The target is a bacterial addiction module toxin of the HicA family, and the binder is a 126-residue nanobody. The site is a helical stretch near the target's N-terminus, with the loop that follows it. Every structure and binding effect described here is inferred by computation, not observed.

Target sequence: MPLSGKDMRKLFLEVGYEIDSGGGKGSHWKLKKSGCPTAIVPNHKTLKPGTEHSLKKLLKAAGGKTK

Starting nanobody: QVQLQESGGGLVQAGGSLRLSCAASERTFSDYSVGWFRQGPGKEREFAAAIMALSGTTYYADSVKGRFTISRDNDKNTVYLQMNSLKPDDTAVYYCAAGDPGYSINKFKLGKADYWGQGTQVTVSS

Backbone model:
Amino acid sequence: MPLSGKDMRKLFLEVGYEIDSGGGKGSHWKLKKSGCPTAIVPNHKTLKPGTEHSLKKLLKAAGGKTK
Amino acid sequence: QVQLQESGGGLVQAGGSLRLSCAASERTFSDYSVGWFRQGPGKEREFAAAIMALSGTTYYADSVKGRFTISRDNDKNTVYLQMNSLKPDDTAVYYCAAGDPGYSINKFKLGKADYWGQGTQVTVSS
């Protein structure tokens, strides 16, 4: 089941990213964590497979644990 | 709302082990991120360990890394804190706490949580 943007945002928050207020207005979230690349998460009900894959790689690099 | 119940506290000699349990009345406890916190005599409550609901990622305070292990048994709706190689400095009231799915680990590290247990005393004698 593909993740939503809201589900992906929650995963980034669990691994220490925070929402940066400088992002777009409701179309995506900019998430930042010191020492890690910025994550851009689209506010979509269903993430495109390529976007989901790229964001999951970023989660792993930030020390997040995949299930 | 969720009600949390800690158990497993007690008196133990230095070098010993103890396992704490955190159980919830809510059948969906598996949806919550869970943290263990502790407050020693004359100290502020501090973060000890967490297991995050969605990612499953675990975190430990530097003072307990390598000695404490947090784990989750979703079938039993219970989170455990295995404490090995205990030291007198580990003496504290240990609190189980929980955050909704997507709870920020940074909030746990700052001592924040949405729901709190009442605490269980752990005393480590020399």

Numbering is sequential along each chain, not by an antibody scheme, and all edits are in the binder. At the start, its CDR1 and CDR2 loops gather around target Glu14, while CDR3 reaches target Leu13 through Gly16, and Glu18.

## Variant 1

After Ala53 to Tyr, Ile105 to Trp and Asn106 to Thr, is the binder predicted to bind more or less avidly?

Result: Much less avidly, it seems, with no reliable pose. Originally, the backbones of Ala53 and Ile105 hydrogen-bond to target Glu14 and Leu13 respectively, and Asn106 bonds to target Gly16 and Glu18. Two large rings may crowd this network, and threonine may fall short of it.

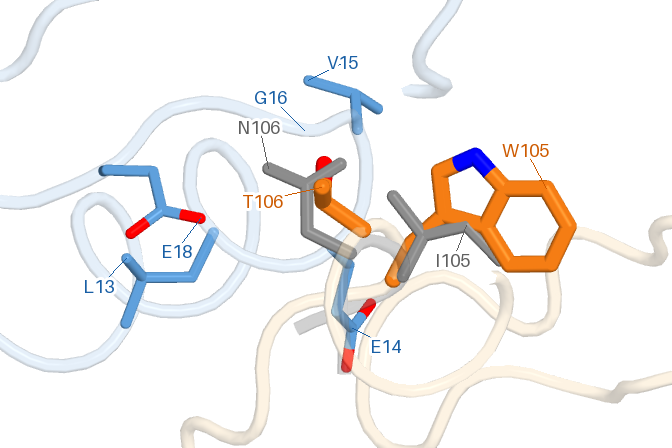
Ile105 to Trp and Asn106 to Thr near target Leu13 to Gly16 and Glu18, with old side chains gray, new ones orange and target residues blue. Dashes in these pictures mark polar contacts in a single prediction; the description keeps to bonds found in a majority of the models.

## Variant 2

Do Leu54 to Trp and Ser104 to Thr leave predicted affinity intact?

Result: No, it drops sharply, and the binder cannot be placed with confidence. In the current lead, still the starting design, Leu54 rests against target Lys10, Leu11 and Glu14, and Ser104 hydrogen-bonds to target Glu18. Threonine keeps a hydroxyl, so added bulk at either position is a plausible cause.

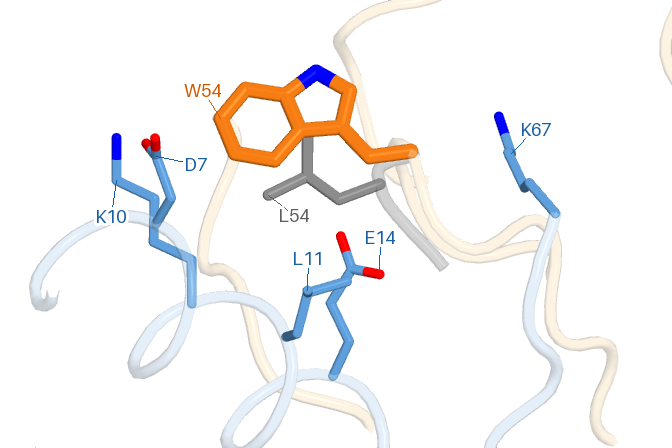
Leu54 to Trp, overlaid on the earlier pose, near target Lys10, Leu11 and Glu14.

## Variant 3

Would Thr57 to Ala with Tyr103 to Lys be expected to bind better or worse than the current lead?

Result: Better, so both edits carry forward. Position 57 in CDR2 gives up packing against target Lys65 and only grazes target Val15. Lys103 in CDR3, like the tyrosine, just brushes target Leu13 and Glu14. The backbone of binder Gly102 gains a hydrogen bond to Glu14, which may explain the improvement.

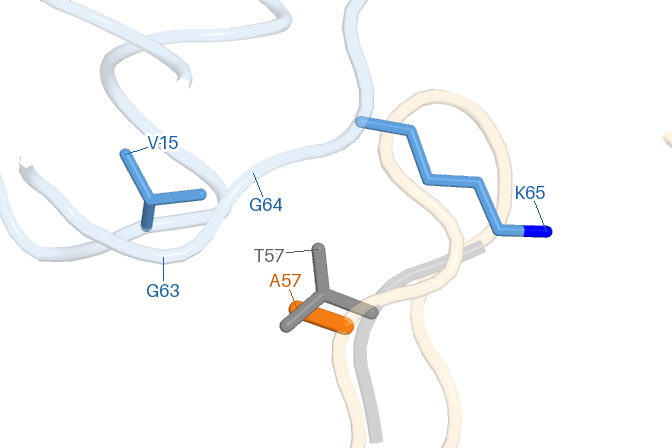
Thr57 to Ala near target Val15 and Lys65.

## Variant 4

How would you characterise the predicted outcome of Leu54 to Phe, Tyr59 to Gln and Ser104 to Lys?

Result: Severely impaired binding, without a dependable pose. The edits disturb Leu54's fit against the helix, Tyr59's hydrogen bond to the backbone of target Glu14, and Ser104's contacts with target Leu13 and Glu18. Lysine could in principle pair with Glu18, but may be too long here.

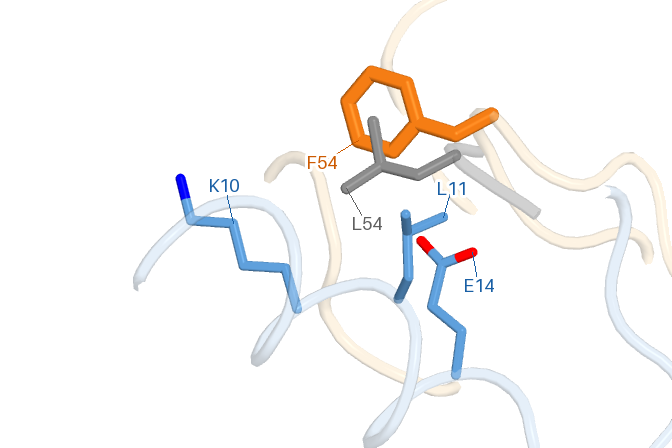
Leu54 to Phe, overlaid on the earlier pose, near target Lys10, Leu11 and Glu14.

## Variant 5

Would Phe29 to Leu, Ser55 to Thr and Pro101 to Ala count as affinity-maturing in the model?

Result: Yes, predicted affinity rises, and this becomes the current lead. Thr55 keeps serine's backbone and side-chain hydrogen bonds to target Glu14 and adds packing against target Leu11 and Glu14. Position 29 stays off the interface and position 101 stays marginal. Threonine's extra methyl is a likely contributor, though it is not tested alone.

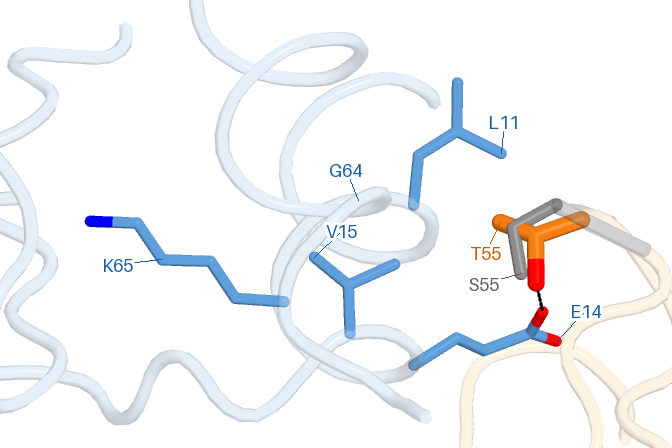
Ser55 to Thr near target Leu11, Glu14 and Val15.

## Variant 6

With Ala53 to Leu, Tyr59 to Leu and Ser104 to Asp, is binding modelled as less or more avid than the current lead's?

Result: Far less avid, and no convincing pose emerges. Leu59 lacks the hydroxyl that bonds to target Glu14's backbone, Asp104 may repel target Glu18, and Leu53 may crowd the loop around Glu14.

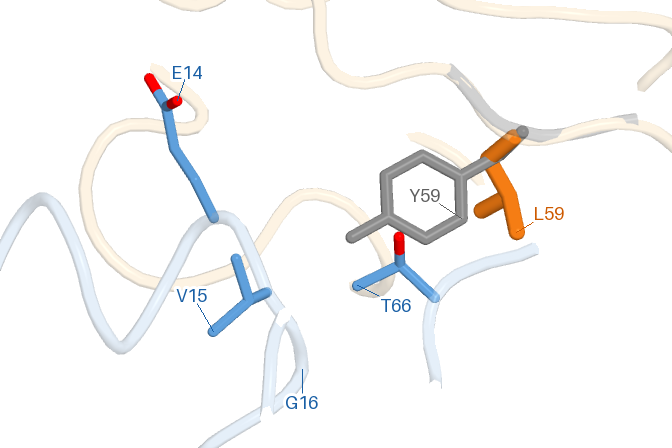
Tyr59 to Leu, overlaid on the earlier pose, near target Glu14 and Thr66.

## Variant 7

After Tyr59 to Arg, Ser104 to Arg and Asn106 to Thr, does predicted binding strengthen or weaken?

Result: It weakens greatly, and the pose is uncertain. Both binder residues that hydrogen-bond to target Glu18 are replaced, as is the tyrosine lying against target Thr66. Positive charge apparently cannot make up for these short polar contacts and that ring.

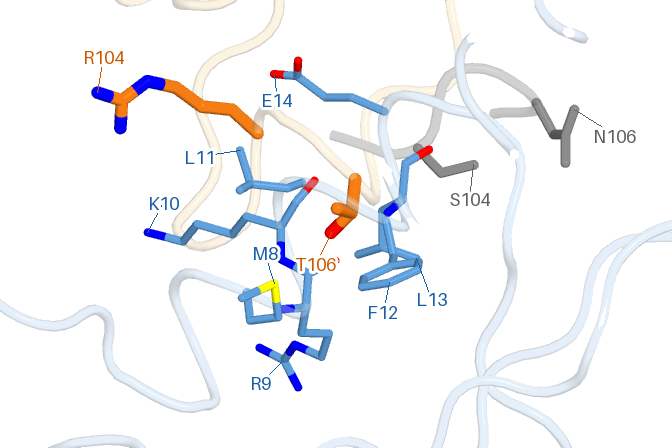
Asn106 to Thr and Ser104 to Arg, overlaid on the earlier pose, near target Met8 to Glu14.

## Variant 8

Does predicted affinity survive Ser33 to Asp and Ile105 to Leu?

Result: No, it falls steeply, with no trustworthy pose. Ser33 in CDR1 lies just within reach of target Glu14, so aspartate may bring like charges together. Ile105 packs against that glutamate and pairs backbones with target Leu13, an arrangement that leucine's different branching might upset.

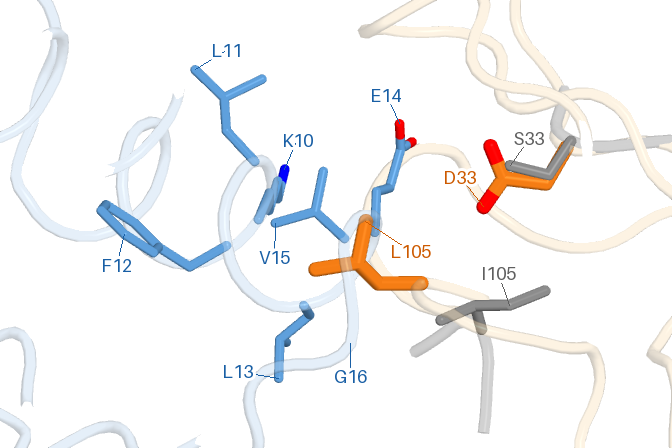
Ile105 to Leu and Ser33 to Asp, overlaid on the earlier pose, near target Leu13, Glu14 and Val15.

## Variant 9

Is a variant with Met52 to His, Tyr59 to Ser and Ser104 to Phe predicted to bind better or worse than the current lead?

Result: Much worse, and its placement is unresolved. Histidine may not mould to target Glu14 as flexible Met52 does. Ser59 is probably too short for tyrosine's hydrogen bond, and Phe104 has no hydroxyl to offer target Glu18.

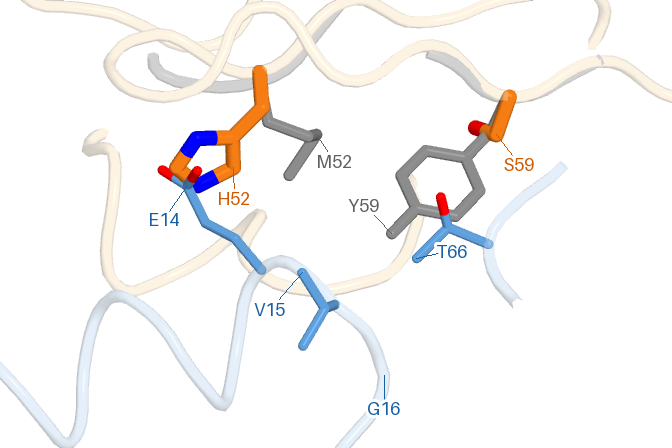
Tyr59 to Ser and Met52 to His, overlaid on the earlier pose, near target Glu14 and Thr66.

## Variant 10

What binding outcome is computed for Leu54 to Arg, Gly102 to Trp and Ile105 to Val?

Result: Heavily impaired binding, despite new contacts. Arg54 keeps leucine's contacts and adds a salt bridge to target Asp7, Val105 keeps isoleucine's, and binder Lys107 pairs with target Glu18. Trp102, however, loses glycine's backbone hydrogen bond to target Glu14 and only skims target Arg9 and Leu13. That loss may outweigh the gains.

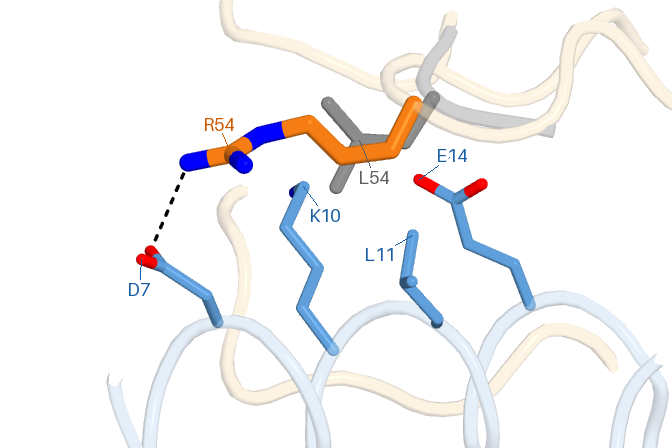
Leu54 to Arg near target Asp7, Lys10, Leu11 and Glu14.

## Variant 11

Would Thr28 to Ser, Thr58 to Ile and Gly99 to Arg be expected to mature affinity?

Result: Yes, predicted affinity improves, and all three join the current lead. Positions 28 and 99 make no lasting target contact before or after, and position 58 only grazes the target near Thr66. Binder Thr55 gains packing against target Val15, but the contacts do not show how these edits help.

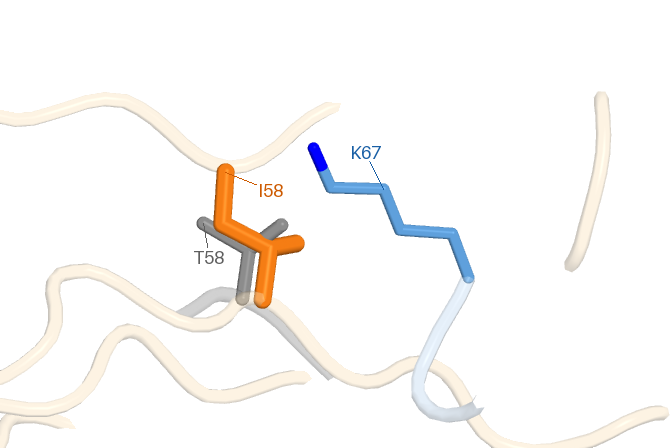
Thr58 to Ile near target Lys67.

## Variant 12

Do Leu54 to Ile, Ser104 to Arg and Lys107 to Thr give less or more avid predicted binding than the current lead?

Result: Far less avid, with no credible pose. Lys107 has little contact with target Glu18 to lose, so suspicion falls on Ser104's hydrogen bond to that residue and Leu54's fit against the helix.

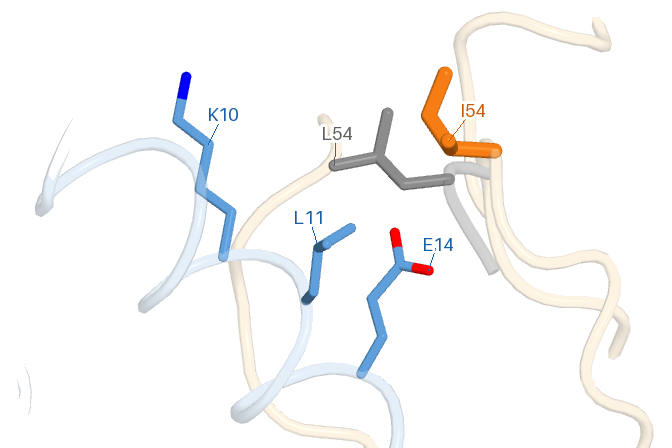
Leu54 to Ile, overlaid on the earlier pose, near target Lys10, Leu11 and Glu14.

## Variant 13

After Ala57 to Pro, Tyr59 to Phe and Ser104 to Gly, is the binder expected to hold the target more or less avidly?

Result: Much less avidly, it seems, and the pose is in doubt. Two edits remove hydroxyls that bond to target Glu14's backbone and to Glu18, suggesting that avoiding bulk is not enough. Proline may also distort CDR2.

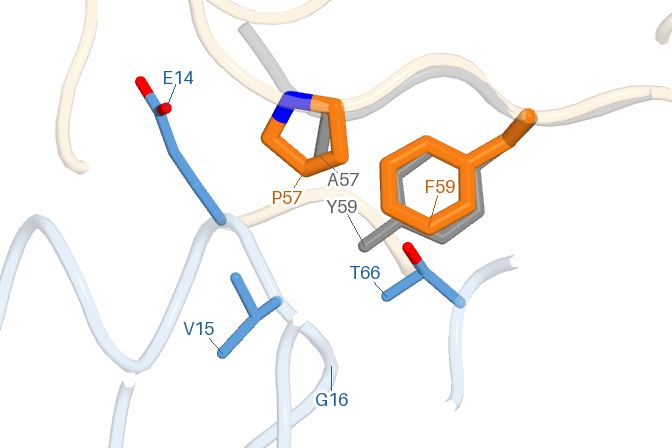
Tyr59 to Phe and Ala57 to Pro, overlaid on the earlier pose, near target Glu14 and Thr66.

## Variant 14

Do Leu29 to Phe and Ala57 to Thr leave predicted affinity intact?

Result: Yes, it is about the same, and the current lead stays. Both edits restore starting residues. Phe29 remains off the interface, and Thr57 turns a glancing contact with target Thr66 into packing. This hints that the gains in variants 3 and 5 come from their other edits.

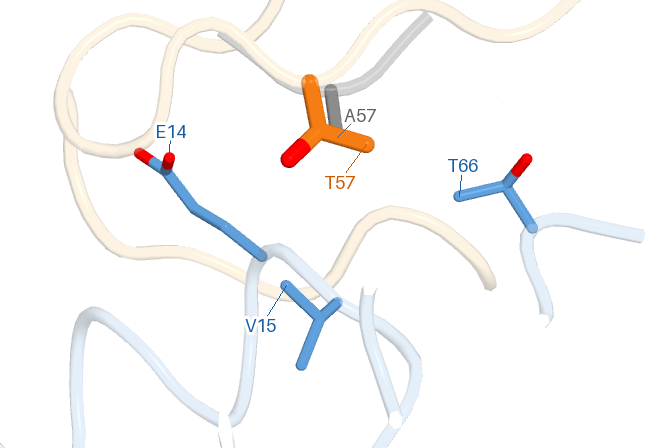
Ala57 to Thr near target Glu14, Val15 and Thr66.

## Variant 15

Would Thr55 to Tyr with Ile58 to Pro be predicted to bind better or worse than the current lead?

Result: Far worse. Tyr55 keeps the backbone bond to target Glu14 and reaches target Leu59 and Lys60, but loses the side-chain hydrogen bond and the packing against Glu14 and Val15. That trade is probably costly. Pro58 still only brushes target Thr66, though it could strain the binder's backbone.

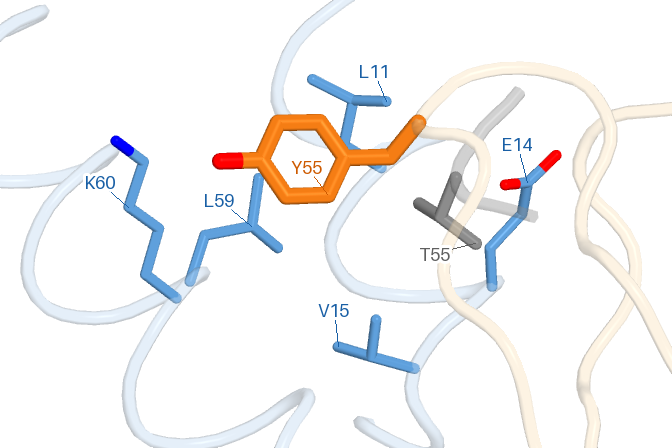
Thr55 to Tyr near target Leu11, Glu14, Val15, Leu59 and Lys60.

## Variant 16

How would you describe the computed outcome of Ser33 to Gly and Ala101 to Asn?

Result: Essentially unchanged binding, so neither edit is kept. Gly33 drops a faint contact with target Glu14, and Asn101 remains at the fringe, near target Lys10 and Glu14.

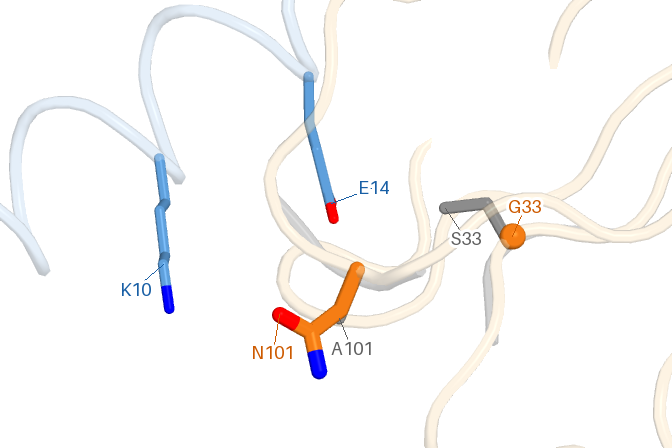
Ala101 to Asn and Ser33 to Gly near target Lys10 and Glu14.

## What the predictions favor

The best design is variant 11, which includes the edits of variants 3 and 5. It has a confidently modelled interface and is predicted to bind far better than the start.

Final nanobody: QVQLQESGGGLVQAGGSLRLSCAASERSLSDYSVGWFRQGPGKEREFAAAIMALTGAIYYADSVKGRFTISRDNDKNTVYLQMNSLKPDDTAVYYCAARDAGKSINKFKLGKADYWGQGTQVTVSS

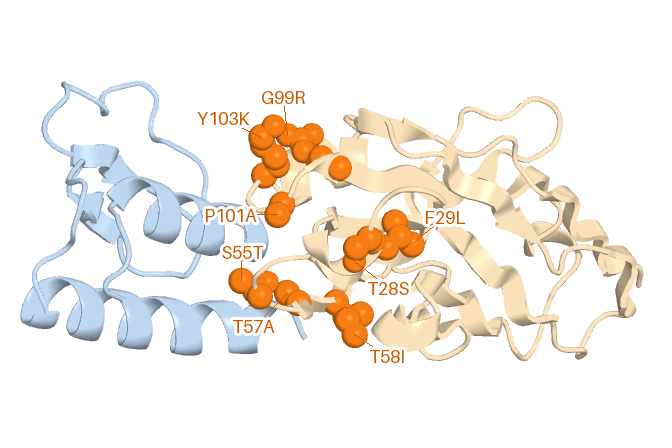
The whole final complex, with the target pale blue, the binder pale orange and side chains that differ from the start as orange spheres.

The predictions favor a binder that encloses target Glu14. Met52, Leu54 and Ile105 supply medium-sized hydrophobic packing, and the backbones of Leu54, Thr55 and Gly102 supply hydrogen bonds. Position 55 suits a small hydroxyl side chain, with threonine also covering target Leu11 and Val15. Tyr59 offers a hydroxyl for Glu14's backbone and a ring for target Thr66. In CDR3, Ile105 pairs backbones with target Leu13, while short, neutral, polar Ser104 and Asn106 hold target Glu18.

The predictions argue against bulky replacements at 53 to 55, 102 and 105, acidic residues facing the two glutamates, and long basic residues in place of short hydrogen bonds. Every variant that alters Leu54, Tyr59, Ser104 or Ile105 fares far worse, although each carries other edits, so individual blame remains an inference. The gains come with a modest change at 55 and edits at the interface's edge or beyond, leaving the core bonds to target Glu14 and Glu18 largely in place.